# Designing a nanobody against an E. coli HNH endonuclease

The target is an HNH endonuclease from Escherichia coli: MDNIERQRQIVDALRSQFISDPEAGVFFNRKTSRTLIGSMTHRHHGHLTVTISLRSKKRVCVAYSKAVWLYCYGCFDDIKYHIHHKNFNAQDNRLRNLAKLPKEQHRALHAKMKELLTFVRESIELTGELPQFLREETA

The starting nanobody, numbered sequentially rather than by an antibody scheme: EVQLQASGGGLVQAGGSLRLSCAASRSLFDFYIMGWYRQAPGKQRELVASINRDGGAVYPDSVKGRFAISRDNAENTVYLQMNSLKPEDTAVYYCNTYDEDANSFWGQGTQVTVSS

Co-folded model of the target and the binder:
Amino acid sequence: MDNIERQRQIVDALRSQFISDPEAGVFFNRKTSRTLIGSMTHRHHGHLTVTISLRSKKRVCVAYSKAVWLYCYGCFDDIKYHIHHKNFNAQDNRLRNLAKLPKEQHRALHAKMKELLTFVRESIELTGELPQFLREETA
Amino acid sequence: EVQLQASGGGLVQAGGSLRLSCAASRSLFDFYIMGWYRQAPGKQRELVASINRDGGAVYPDSVKGRFAISRDNAENTVYLQMNSLKPEDTAVYYCNTYDEDANSFWGQGTQVTVSS
């Protein structure tokens, strides 16, 4: 099945079943007005996902951030790009906190952040102080 | 390039009504969501109404039943009818939308002031 056609089915399902406040990063069910609650399925990153029913009645699982993006902006090349949380909080799905990044750049960014956090943690453990680049000079 | 022009704000007494307009520089059919947000001094911007292309609308509880969003595709304009206005509705009101190139567009604000 064409990847773009799969996404079009997801966009159609989201738009027909929900209304979004993208600035708050939430969906409301059109019929019940209840907030669409995501599920946390990956404990390492805390990403939220939602399960939606397509017009074909097939159920699909979509990252909540990707759902917000697709609802507002429509389809994108999800082979080449991921939806990234700018503040690294995987539960903060406000549209302004989302960015479409090339997958290689996204992986490199997360790898560098993990490396930096490891360095900071080890510096504190070894010396009891923050690394020098995080210390403010005397004001 | 999309331009949104919000207008219709002003000073009104509590219990009064105002109708805000947001004129778009392109066909409203190009946009799936049009929204109205407001921001009072010292507060974060909050949604007051959203409407999608097929007319589905959502409102927070604070304005539900008092505010009505509508769209007029022939005039390329989205409206916010505000009835039974309260002093707590005092804010700058902004309209917005999004396009398929991942751009967000915001109109300039229009001040609404509701006196007791």

All structures and outcomes here are computed predictions, untested by experiment.

## 1. I33V

Is the I33V mutant predicted to bind better than the starting design? Yes, and it becomes the parent, the design on which further substitutions are made.

In the binder's CDR1, Ile33 only grazes the target's Pro22, Tyr71 and Cys72, whereas Val33 settles against Pro22 and Tyr71. Valine is also branched and nonpolar but one carbon smaller, which may let the loop sit closer to these rings.

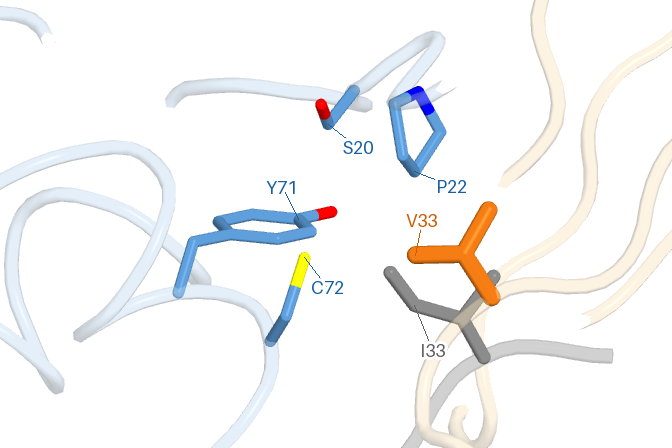
I33V beside target Pro22, Tyr71 and Cys72, with the old side chain gray, the new one orange and target residues blue. Only one of the repeated predictions is pictured each time, with dashes for its possible hydrogen bonds; the discussion ignores those that don't recur across predictions.

## 2. Y32E+V33W

Does binding get better or worse with Y32E+V33W? Far worse, the prediction says, so the parent stays.

In the parent's CDR1, Tyr32 lies against target Arg15, Tyr71 and Cys72, and Val33 against target Pro22 and Tyr71. The mutant cannot be placed reliably on the target. Glutamate gives up an aromatic surface and tryptophan may be too bulky, but their effects cannot be separated.

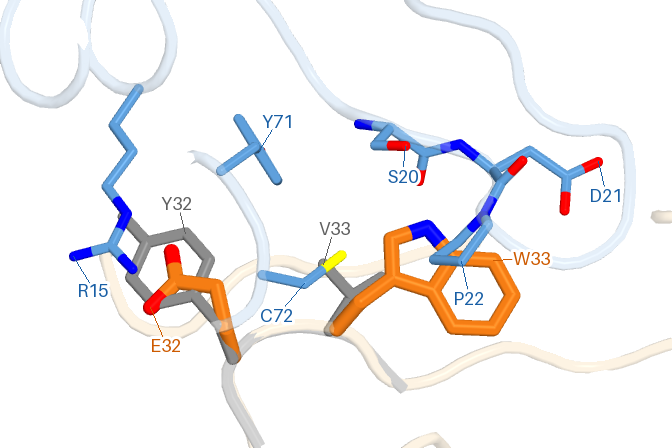
Y32E+V33W laid onto the parent's pose, near target Arg15, Pro22, Tyr71 and Cys72.

## 3. N52F+S104I

Which is expected to bind more tightly, N52F+S104I or the parent? The mutant, and both substitutions are carried forward with I33V.

In CDR2, Asn52 hydrogen-bonds to target Tyr71, while Phe52 instead rests against target Arg15, Tyr71 and Cys72. In CDR3, Ser104 hardly reaches target Glu23, but Ile104 sits against it. Both plausibly bury more surface, though neither can be credited alone.

The binder also shifts. Its Asp54 gains a salt bridge to target Arg15, which its Val58 now touches too. Binder Tyr32 leaves target Arg15 and Tyr71 for Tyr73, and binder Val33 loses target Tyr71.

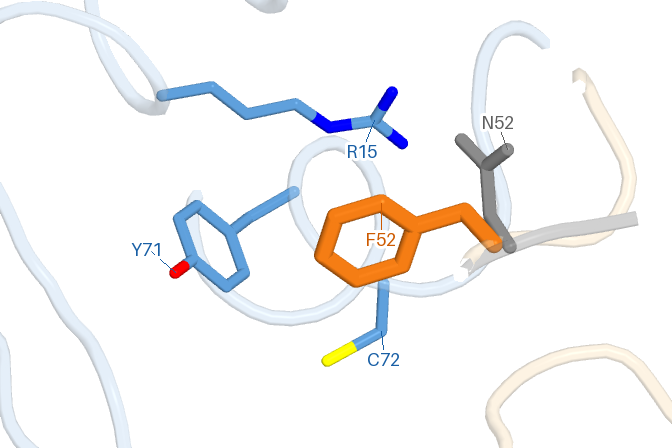
N52F beside target Arg15, Tyr71 and Cys72, with the old binder laid onto the new pose.

## 4. Y32L+Y98P

Is Y32L+Y98P predicted to improve on the new parent? No, it fares far worse and is dropped.

Binder Tyr32 normally contacts target Tyr73. Tyr98, in CDR3, nestles against target Pro22, Leu95 and Arg96 and hydrogen-bonds to Glu23. No dependable binding arrangement emerges for the mutant. Proline removes the aromatic ring and hydroxyl and restricts the backbone, making it a likely culprit, although Leu32 may contribute.

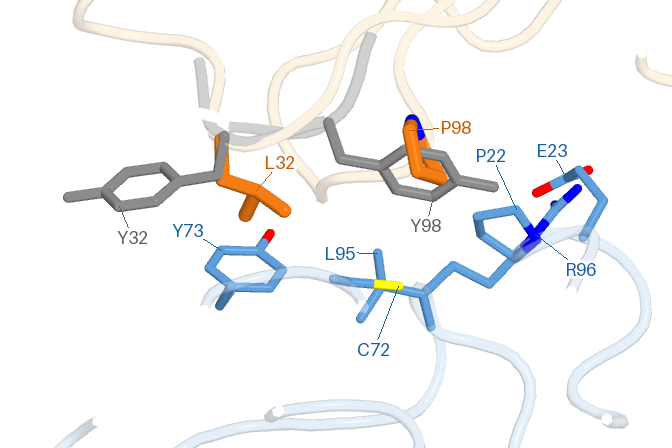
Y32L+Y98P laid onto the parent's pose, near target Pro22, Glu23, Tyr73, Leu95 and Arg96.

## 5. V33F+M34S

Does V33F+M34S strengthen or weaken predicted binding? Most likely neither, and the parent is kept.

Binder Val33 touches target Cys72, and the larger Phe33 reaches target Pro22 and Leu95 as well. Next door in CDR1, neither Met34 nor Ser34 makes a lasting contact. Binder Val58 loses target Arg15, which may offset the ring's extra reach.

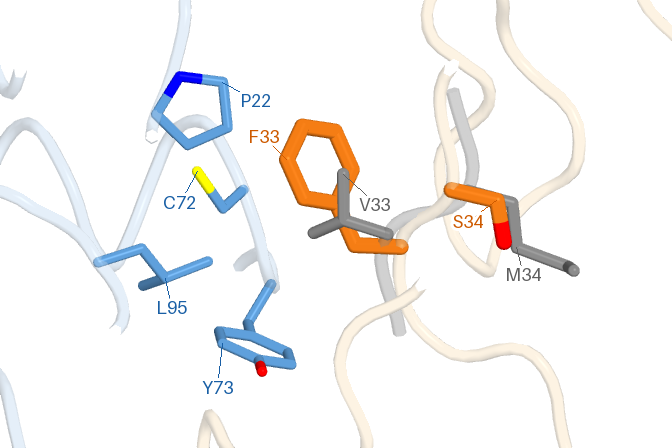
V33F+M34S with target Pro22, Cys72, Tyr73 and Leu95.

## 6. F29D

Between F29D and the parent, which is modelled as the tighter binder? They look equivalent, so Phe29 stays.

This CDR1 position does not engage the target steadily with either side chain, which probably explains why replacing a nonpolar ring with a charge matters so little.

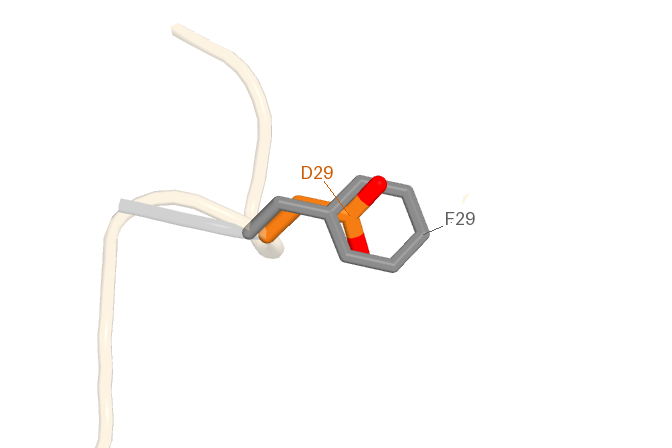
F29D, with no target residue close enough to draw.

## 7. A102P

Is A102P predicted to be the better binder? No, it is comparable and is not adopted.

In CDR3, Ala102 makes a backbone hydrogen bond to target Tyr73 and touches target Leu95. Proline, which has no backbone NH, loses that bond but keeps Leu95 and adds target Trp69. Its backbone also bonds to target Lys86, while binder Asp101 loses its own bond there. Gains and losses appear to cancel.

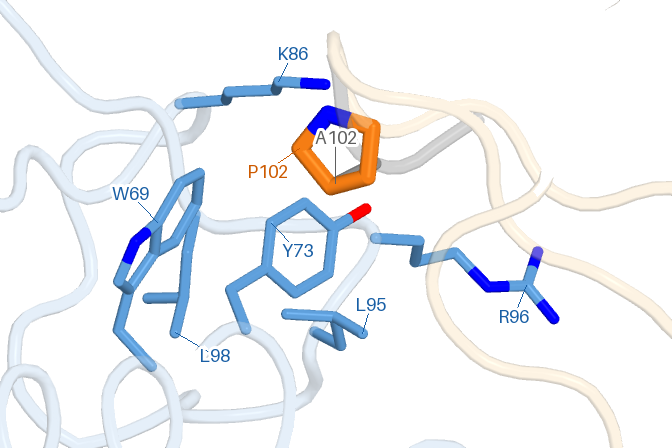
A102P among target Trp69, Tyr73, Lys86 and Leu95.

## 8. Y32R+Y59H

Does binding rise or fall with Y32R+Y59H? It is predicted to hold about level, leaving the parent in place.

Binder Arg32 lies along target Tyr73, as tyrosine does, and adds a hydrogen bond to its backbone. Binder Val33 also gains contact with Tyr73. In CDR2, His59 preserves Tyr59's backbone hydrogen bond to target Arg30. Arginine's long chain seems able to stand in for the ring, but the added contacts bring no evident benefit.

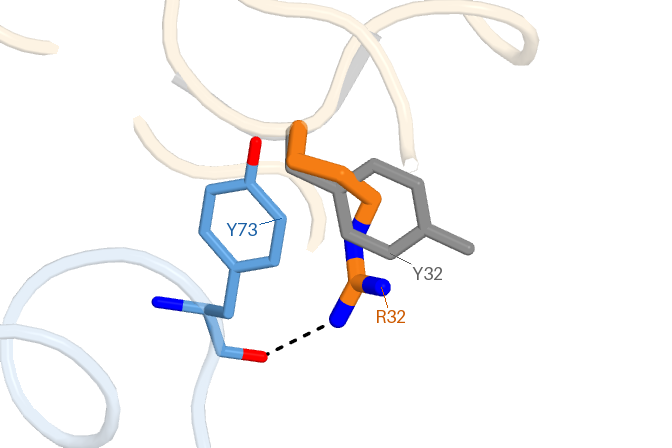
Y32R beside target Tyr73.

## 9. E100I+A102Y

Which should hold the target more tightly, E100I+A102Y or the parent? The parent, by a large predicted margin, so it stays.

In its CDR3, Glu100 only brushes target Trp69 and Tyr73, while Ala102 fits against target Leu95 and bonds to Tyr73. The mutant finds no convincing position on the target. Tyrosine may crowd the space alanine occupies, or losing the glutamate may unsettle the loop.

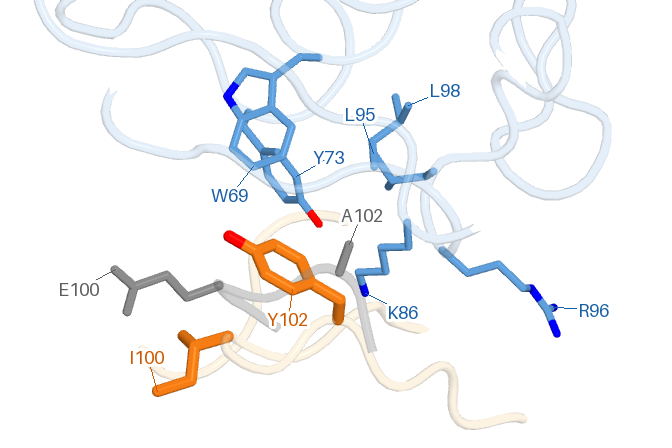
E100I+A102Y with target Trp69, Tyr73, Lys86 and Leu95.

## 10. Y59I+Y98K

Is Y59I+Y98K predicted to outdo the parent? No, it comes out far worse and is discarded.

Binder Lys98 barely reaches target Glu23 and lacks tyrosine's contacts with Pro22, Leu95 and Arg96. Binder Ile59 loses the backbone bond to target Arg30, and framework residues Tyr37 and Leu47 come away from target Asp21. A charge complementary to Glu23 seems a poor replacement for the ring, though Ile59 may share the blame.

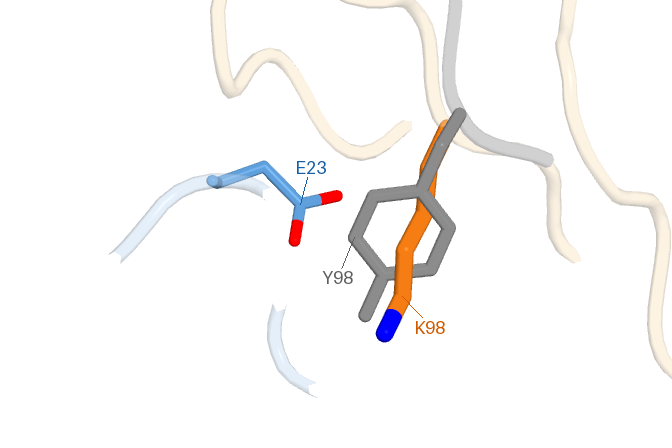
Y98K near target Glu23, with the old binder laid onto the new pose.

## 11. Y59E+A102D

Does Y59E+A102D help or hurt binding? It is expected to hurt greatly, and the parent remains.

Binder Glu59 keeps the backbone bond to target Arg30. Binder Asp102 hydrogen-bonds to target Tyr73 and forms a salt bridge with Lys86, but alanine's contact with target Leu95 goes, as does binder Asp101's backbone bond to Lys86. These contacts do not explain so large a drop. One possibility is the cost of stripping water from the new charges.

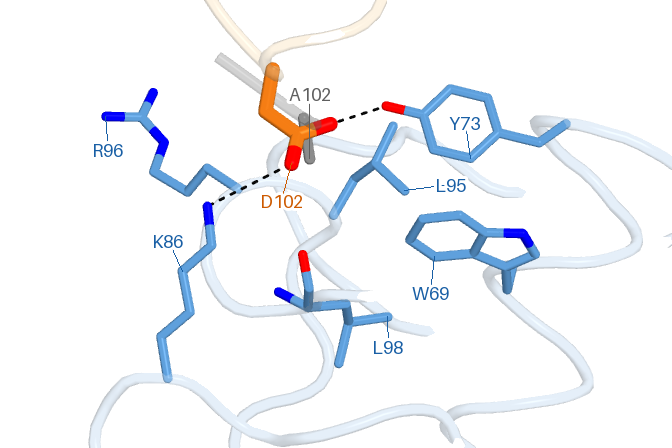
A102D among target Trp69, Tyr73, Lys86 and Leu95.

## 12. Y98L+D99R

Comparing Y98L+D99R with the parent, which has the stronger predicted binding? The parent, by far, and neither substitution is kept.

In its CDR3, Tyr98 engages target Pro22, Glu23, Leu95 and Arg96, and Asp99 makes a backbone hydrogen bond to target Tyr73. The mutant's placement is too uncertain to read contacts from. Leucine lacks tyrosine's reach and hydroxyl, and the neighboring charge reversal could also do harm.

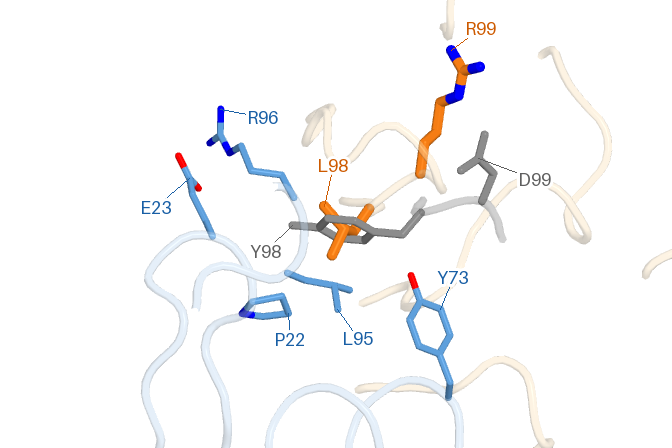
Y98L+D99R with target Pro22, Glu23, Tyr73, Leu95 and Arg96.

## 13. V33F+A57T

Is V33F+A57T predicted to bind better? No, it is predicted worse and is set aside.

Binder Phe33 touches target Pro22 in place of valine's Cys72, and binder Asp101 loses its backbone bond to target Lys86. In CDR2, neither Ala57 nor Thr57 keeps hold of the target. Since mutant 5 carries V33F with no net loss, the accompanying substitution seems to matter, though the contacts do not show how.

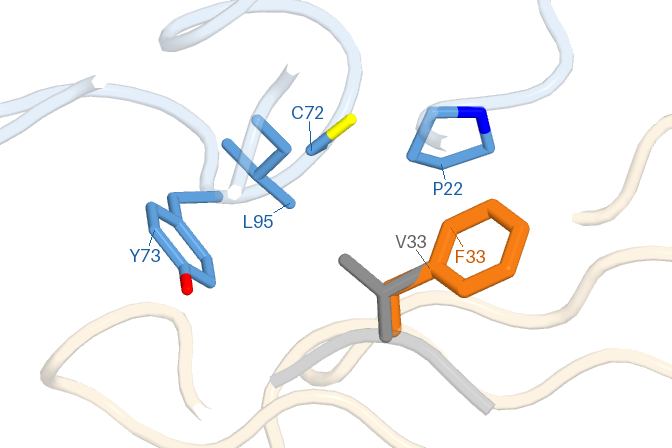
V33F with target Pro22, Cys72, Tyr73 and Leu95.

## 14. Y98Q

Does binding improve or decline with Y98Q? It declines steeply in the prediction, so Tyr98 stays.

The mutant has no well-defined bound position, and here the substitution stands alone. Glutamine can form hydrogen bonds but offers no broad ring to target Pro22, Leu95 and Arg96, and may fall short of Glu23. This fits the large losses in the mutants carrying proline, lysine or leucine here.

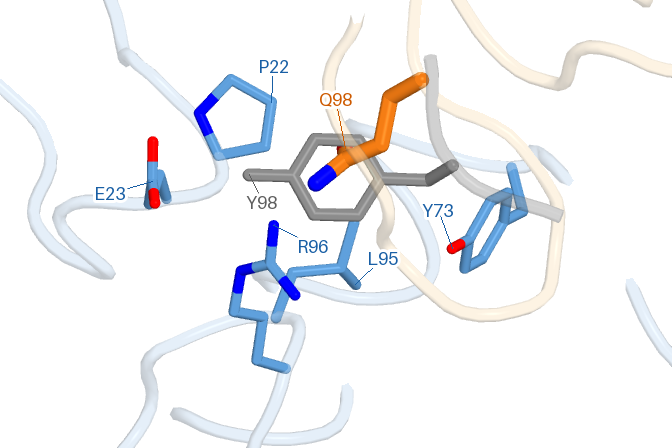
Y98Q with target Pro22, Glu23, Leu95 and Arg96.

## 15. Y59L

Which is computed to bind more tightly, Y59L or the parent? Neither stands out, and the parent is retained.

Binder Leu59 makes the same backbone hydrogen bond to target Arg30 as Tyr59, suggesting that the ring is dispensable, in keeping with the His59 mutant. That tolerance may have limits, since isoleucine and glutamate appear here only in double mutants that fare far worse.

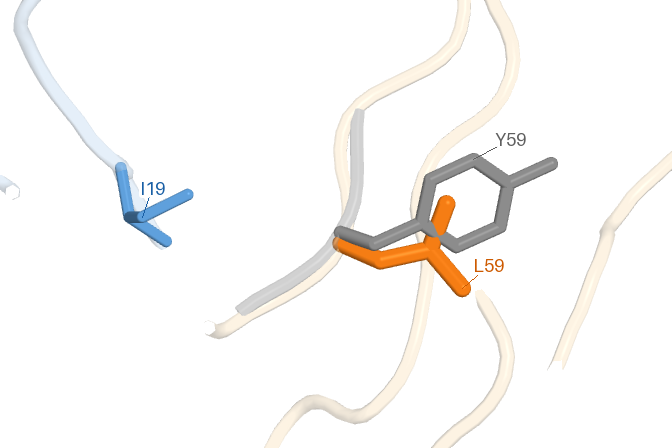
Y59L near target Ile19.

## What this target wants from a binder

The best design carries I33V+N52F+S104I and is predicted to bind far better than the start: EVQLQASGGGLVQAGGSLRLSCAASRSLFDFYVMGWYRQAPGKQRELVASIFRDGGAVYPDSVKGRFAISRDNAENTVYLQMNSLKPEDTAVYYCNTYDEDANIFWGQGTQVTVSS

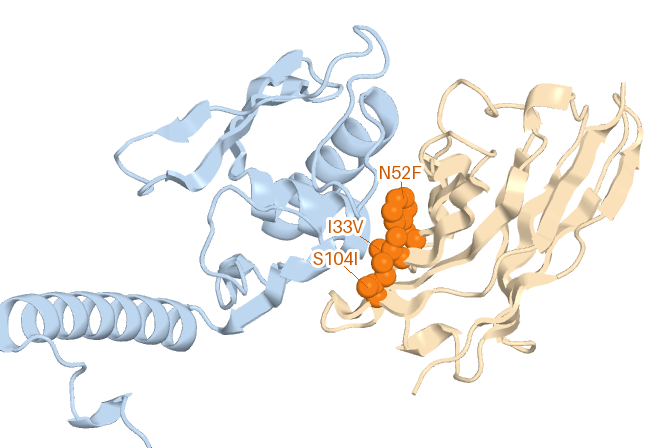
The final complex, with the target pale blue, the binder pale orange and the side chains of I33V+N52F+S104I as orange spheres.

The predictions most clearly favor tyrosine at binder position 98, lying against target Pro22, Leu95 and Arg96 and hydrogen-bonding to Glu23. They prefer valine to isoleucine at 33. As a pair, they favor aromatic Phe52 against target Arg15, Tyr71 and Cys72, and nonpolar Ile104 against target Glu23.

Around these, binder Tyr37 and Leu47 meet target Asp21, and binder Asp54 and Asp61 form salt bridges with target Arg15 and Arg30, respectively. The CDR3 backbone bonds to target Tyr73 and Lys86, and compact alanine or proline suits binder position 102. The binder tolerates Asp29, Arg32, and leucine or histidine at 59, without gain.

Above all, the predictions argue against replacing Tyr98. On evidence from double mutants only, they also discourage glutamate at 32 with tryptophan at 33, and tyrosine or aspartate at 102, even where a new salt bridge forms.